Student: What is the starting design, and how does it sit on its target?
The target is a YopX domain-containing protein from Paenibacillus: MSVSHDSRKGDKIYVIEGFIAKPYFDEEDNFDIMASTRLDVGDSVEYIDWYDKYVGDNLYKNIQYKHHITGEILGAVETYFVTEEVWNGLLDYFKNSDA
The starting minibinder is: SEAERERARRRFEAYVRRETERLVRLLREAGASERLVRFSIRLLRQVIRLARYDLRRARAYARLVIYFVERFVAEKRQ

The two are predicted to dock like this:
Amino acid sequence: MSVSHDSRKGDKIYVIEGFIAKPYFDEEDNFDIMASTRLDVGDSVEYIDWYDKYVGDNLYKNIQYKHHITGEILGAVETYFVTEEVWNGLLDYFKNSDA
Amino acid sequence: SEAERERARRRFEAYVRRETERLVRLLREAGASERLVRFSIRLLRQVIRLARYDLRRARAYARLVIYFVERFVAEKRQ
């Protein structure tokens, strides 16, 4: 259940690997500044869309998202995220299984 | 290269096995049920299987399982 397959614009998605948030870029949108906000495991952000991005010869699915505090439009590799359904399912299991 | 990917996969599998042992100890020390312990082991075994197909996603899911186990342990100690 990947974020790119299951998510719709506006959905909450959860960070599962810490990273430094970077502005979303395409080749025509040069920036004078660089976002340095860190996102940590358990933070939630707003899904916007997915896109392909080359790193060298390798093609990776990336997620365009809106930062939950700053409202910045950012991008990161898909594997940094899971859907709200996956996140809540695991959370509920760990809370309820101990009974 | 293929050799580098295989070394990375083997290193990851070894890491997950060590982490599984650590997490099982943490869960039992925190009073977790044996059902939760077995579930955690099963998840991490599936992560190892996933690494044969998608090492990057397997790494991410390993961190996710570790996060939830450690969160459970921390909440029990409050």

Tutor: The structures and binding effects here are computed, not measured, and may be mistaken. The binder has three helices. Helix 3 lies across the target's I16, T79, W87, L90 and F94, while helix 2 meets Y93 and F94. At the edges, binder R57 and R63 form salt bridges with target E78 and E17. This design is the first template, against which a candidate is compared.

Student: What does L43A do? That helix 2 leucine only grazes target L90.

Tutor: It is expected to hurt, and the complex cannot be modelled reliably. So light a contact explains little, but the leucine may also brace the binder's helices.

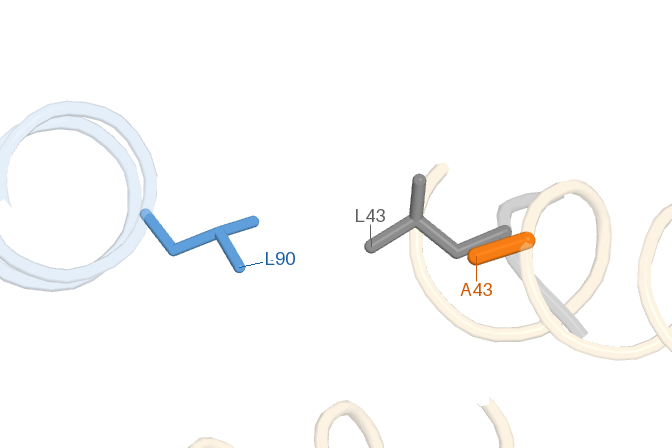
L43A beside target L90, with the old side chain gray, the new one orange and target residues blue. Here and below, any dashes link polar atoms that lie close in one sampled model; only those that persist from model to model count as bonds in the text.

Student: How about L36Y with F39I? Both old residues rest on target Y93, and L36 also on F94.

Tutor: The pair is expected to hurt, leaving the placement uncertain. Either the added bulk or the lost ring could disturb helix 2's fit.

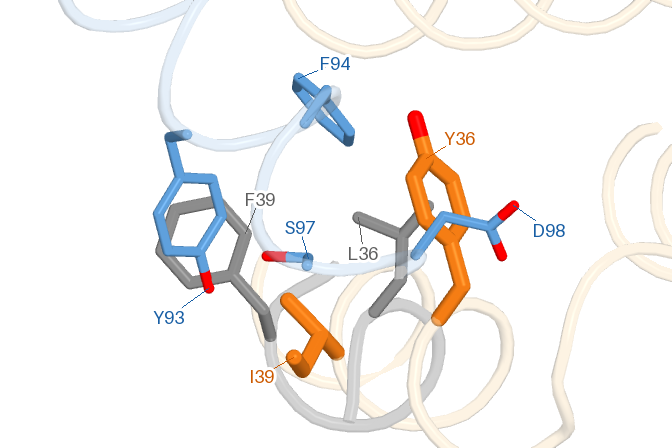
L36Y and F39I near target Y93, F94, S97 and D98.

Student: And R57H with F68I? R57 pairs with target E78 and touches T79; F68 nestles among W87, L90, L91 and F94.

Tutor: These are expected to hurt, with no dependable pose. Both side chains shorten, so either could fall short of its partners.

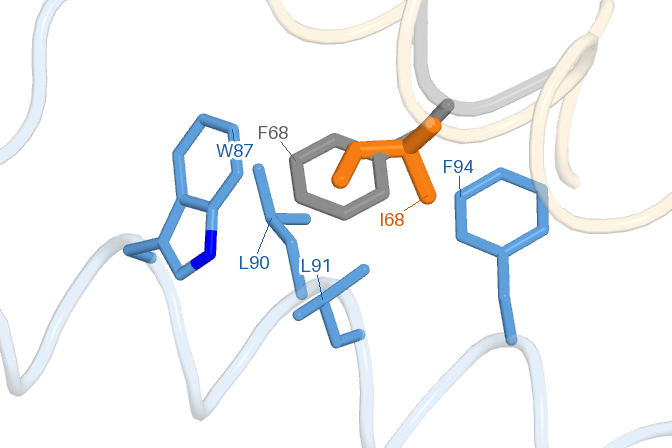
F68I among target W87, L90, L91 and F94.

Student: What about F39W alone, changing the ring against target Y93?

Tutor: Tryptophan is expected to hurt, and the binder finds no clear position. Its double ring may be too broad here.

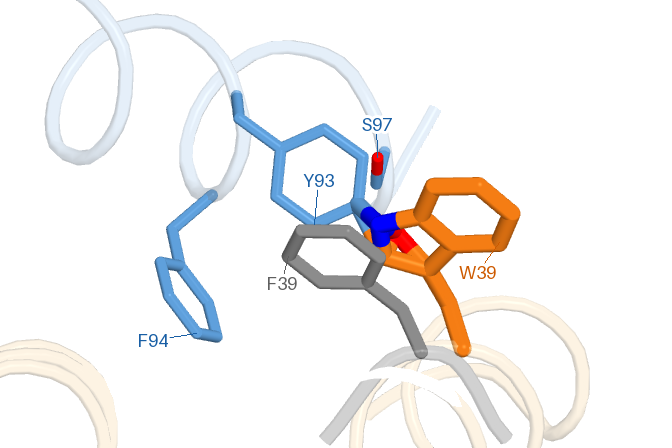
F39W near target Y93, F94 and S97.

Student: Suppose we combine A3E, E21P, E29R and R57L? Only R57 has steady target contacts, with E78 and T79.

Tutor: The combination is expected to hurt, and its docking is unresolved. Leucine cannot hydrogen-bond to E78, though the helix 1 substitutions could also matter.

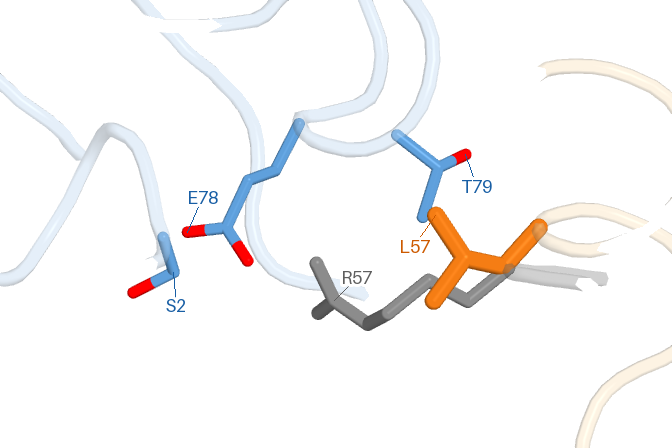
R57L near target S2, E78 and T79.

Student: What of F39L, F68Q and V69T? The old residues touch target Y93, the patch around W87, and F94, respectively.

Tutor: They are expected to hurt, yielding no trustworthy arrangement. Polar groups at 68 and 69 probably suit that oily surface poorly, but the ring at 39 goes too.

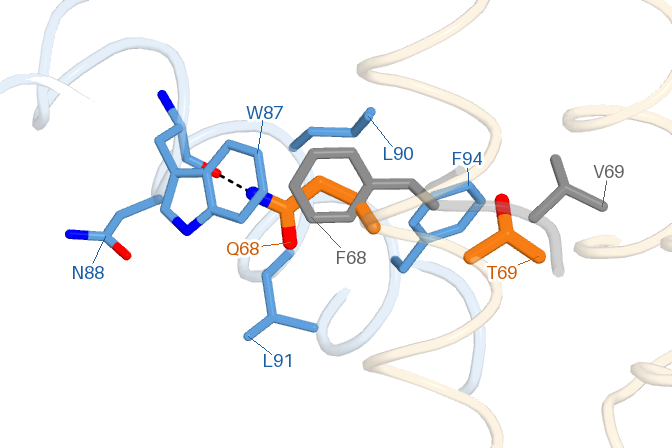
F68Q and V69T near target W87, N88, L90, L91 and F94.

Student: And F39Y, at the position against target Y93?

Tutor: Tyrosine is expected to help, so this candidate becomes the template. Y39 still leans on Y93, and the contacts don't explain the gain. Perhaps it preserves the single ring's fit while offering water a hydroxyl.

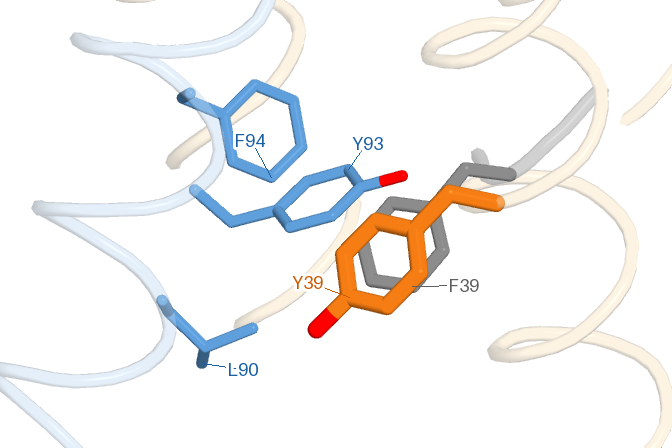
F39Y beside target L90, Y93 and F94.

Student: How do S33T, L43F and R56A fare? S33, in a binder loop, hydrogen-bonds to target D98, L43 brushes L90, and R56 lies on Y60 and T79.

Tutor: They are expected to hurt badly, with no reliable complex. Losing arginine's reach or crowding position 43 might be responsible.

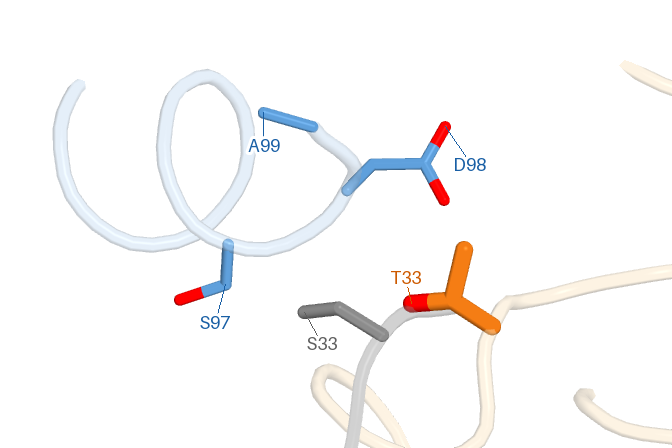
S33T near target S97, D98 and A99.

Student: What about Y39N, R56N, F68N and V69Q? These replace residues on target Y93, on Y60 and T79, on the W87 patch, and on F94.

Tutor: This set is expected to hurt greatly, leaving the pose in doubt. Amides probably cannot replace so much nonpolar packing.

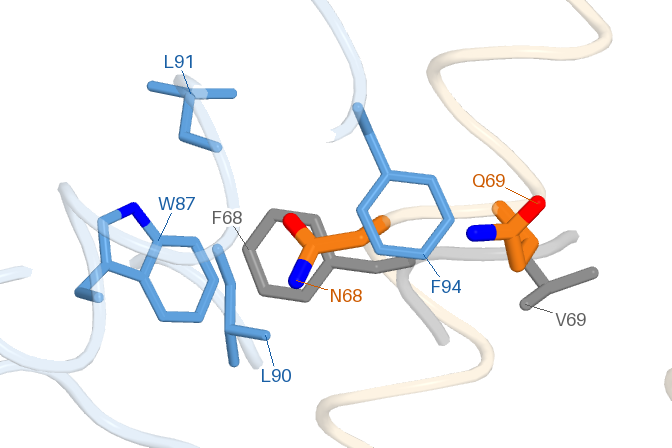
F68N and V69Q near target W87, L90, L91 and F94, with the variant laid onto the earlier design's pose.

Student: And S33A, R35A and L36I? S33 bonds to target D98, R35 skims Y93, and L36 contacts Y93, F94 and S97.

Tutor: Together they are expected to hurt, and the placement is unclear. The missing serine hydroxyl or isoleucine's different branching could contribute.

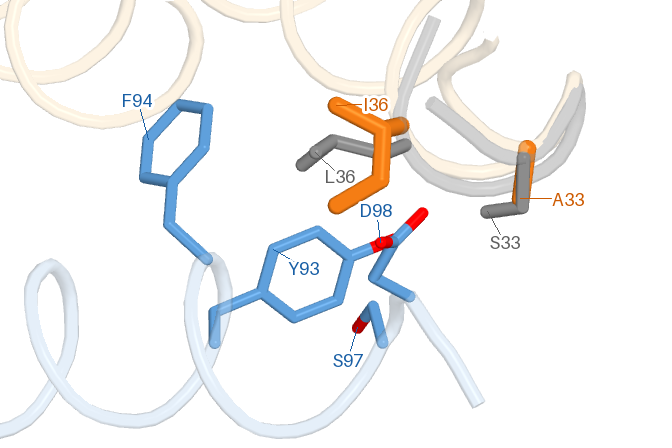
L36I and S33A near target Y93, F94, S97 and D98.

Student: What happens with A32L and Y67V? A32 has no lasting target contact, while Y67 covers V41 and W87.

Tutor: They are expected to hurt severely, with no convincing pose. Valine probably cannot span both partners, although leucine might also disturb the binder's loop.

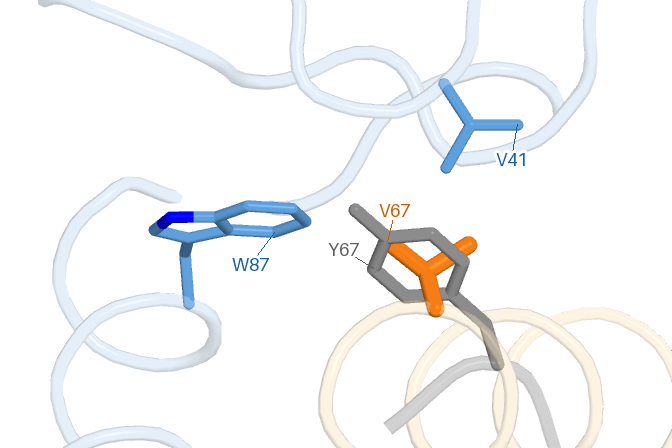
Y67V beside target V41 and W87.

Student: Consider A60I. That helix 3 alanine only lightly touches target I16 and T79.

Tutor: It is expected to hurt a great deal, and no secure docking emerges. A light contact need not mean spare room: the helix may sit too close for a bulky side chain.

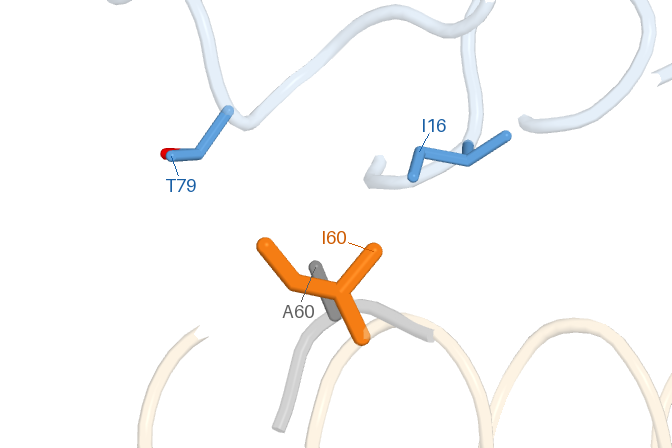
A60I beside target I16 and T79.

Student: And F68L, amid target W87, L90, L91 and F94?

Tutor: Leucine is expected to hurt sharply, leaving the binder's position uncertain. Since it is also hydrophobic, the patch seems to need phenylalanine's size and flat shape.

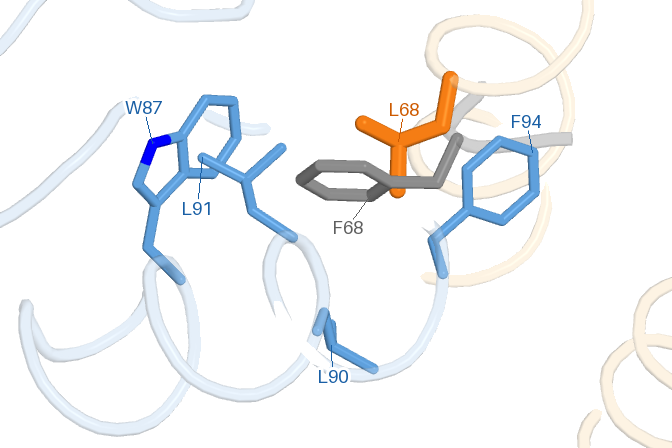
F68L among target W87, L90, L91 and F94.

Student: What of Y39M, L43W, A60M and L64Y? Y39 meets target Y93, L43 grazes L90, A60 grazes I16 and T79, and L64 sits against I16, W87 and L90.

Tutor: The group is expected to hurt heavily, with no credible arrangement. Enlarging neighboring side chains may overfill the interface, but no substitution can be singled out.

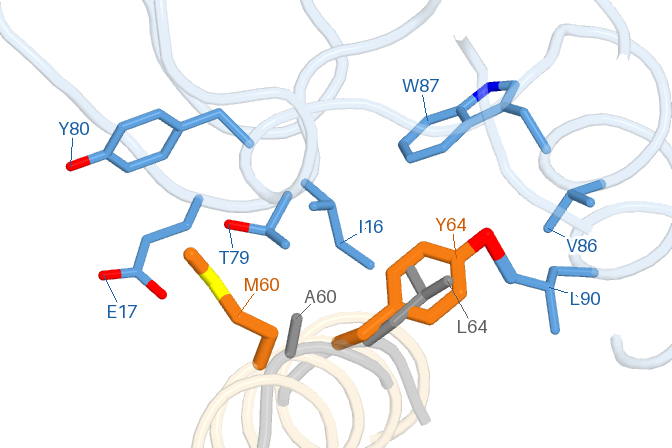
L64Y and A60M near target I16, E17, T79, Y80, V86, W87 and L90.

Student: How about S40V and F72Y? S40 just reaches target F94, and F72 rests on it.

Tutor: The pair is expected to help and is carried into the template. V40 now packs against F94, while Y72 keeps that contact and hydrogen-bonds to D98. Binder K76 also gains a salt bridge with D98. Better nonpolar cover and new polar links may both contribute.

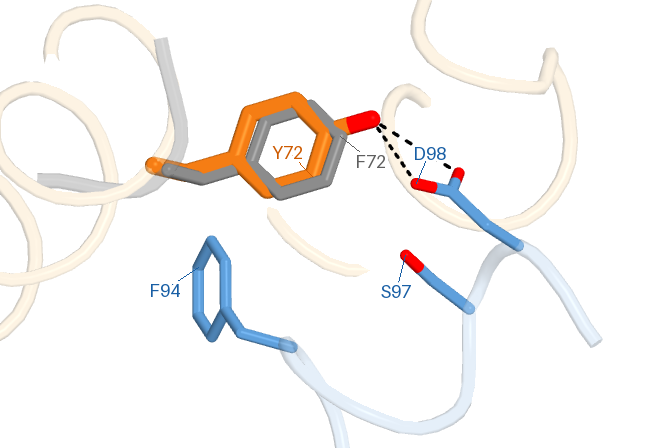
F72Y beside target F94, S97 and D98.

Student: And L36I, R56H, R63V and L64F? L36 touches target Y93, F94 and S97; R56 bonds to Y60 and touches T79; R63 pairs with E17; L64 contacts I16, W87 and L90.

Tutor: These are expected to hurt considerably, and the pose is unreliable. Valine cannot form the salt bridge, and a ring at 64 may crowd its neighbors, though the cause isn't isolated.

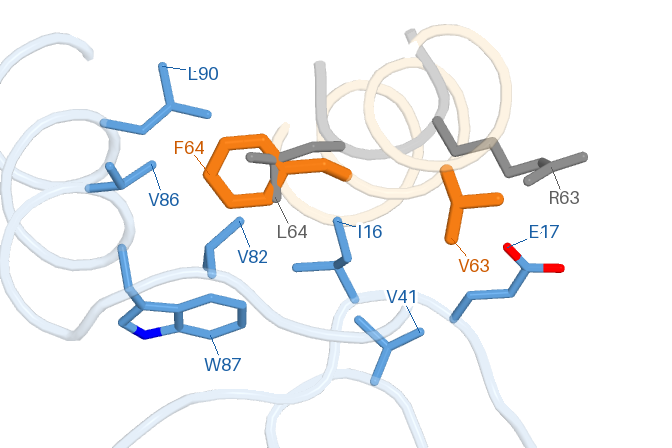
L64F and R63V near target I16, E17, V41, V82, V86, W87 and L90.

Student: What about E13L, R57Q and A58G? Only R57 steadily touches the target, through its salt bridge with E78.

Tutor: This candidate is expected to help and takes over as the template. Q57 hydrogen-bonds to E78 and lies against T79, which binder R56 stops touching. L13 and G58 make no steady target contact. A flexible hydrogen-bond donor seems sufficient at 57, but the gain belongs to the set.

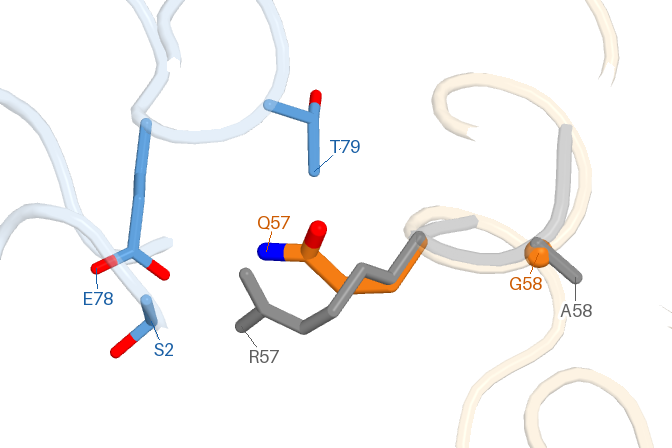
R57Q and A58G near target S2, E78 and T79.

Student: And E4A, E21P, L44G and Y53E? None of the old residues holds a target contact.

Tutor: They are expected to help, and all enter the template. The new residues make no steady target contact either, but binder R35 now packs against Y93 and R56 hydrogen-bonds to the backbone of L59. The contacts don't show why; the binder may shift subtly. Proline and glycine usually weaken helices, so I wouldn't generalize from this.

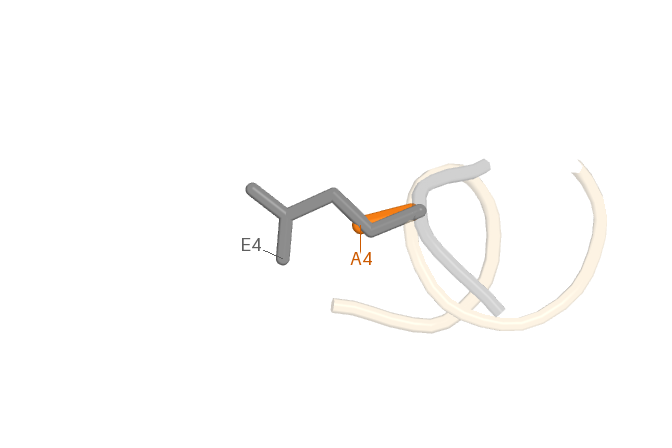
E4A, with the old binder laid onto the new pose and no target residue close enough to draw.

Student: Which design comes out best overall?

Tutor: That last template, which has a confidently modelled interface and is expected to bind far better than the start. It carries E4A, E13L, E21P, F39Y, S40V, L44G, Y53E, R57Q, A58G and F72Y.
Its sequence is: SEAARERARRRFLAYVRRETPRLVRLLREAGASERLVRYVIRLGRQVIRLAREDLRQGRAYARLVIYFVERYVAEKRQ

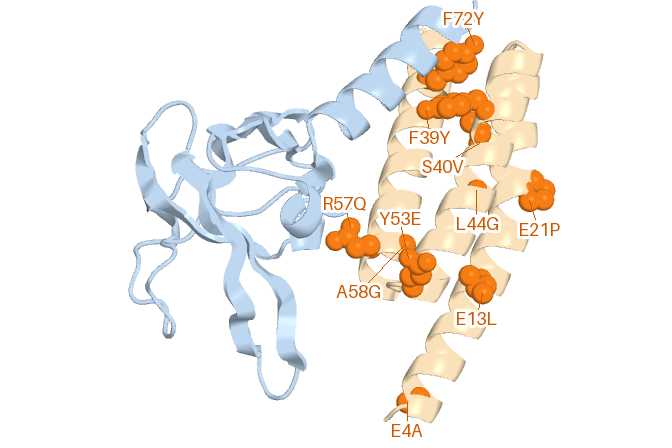
The whole final complex, with the target pale blue, the binder pale orange and side chains that differ from the start as orange spheres.

Student: So what does this target want from a binder?

Tutor: The predictions favor close nonpolar packing on target W87, L90, L91, Y93 and F94. Single substitutions give the clearest evidence: phenylalanine over leucine at binder position 68, tyrosine at 39, leucine over alanine at 43, and a small alanine at 60. With less direct evidence, they favor binder L64 and Y67 against W87, and L36, V40 and V69 against F94.

Around the rim, they favor polar partners: binder R63 for target E17, Q57 for E78, R56 for the L59 backbone, and Y72 and K76 for D98. They argue against tryptophan at 39, bulk at 60, and smaller or polar replacements for the central aromatic rings.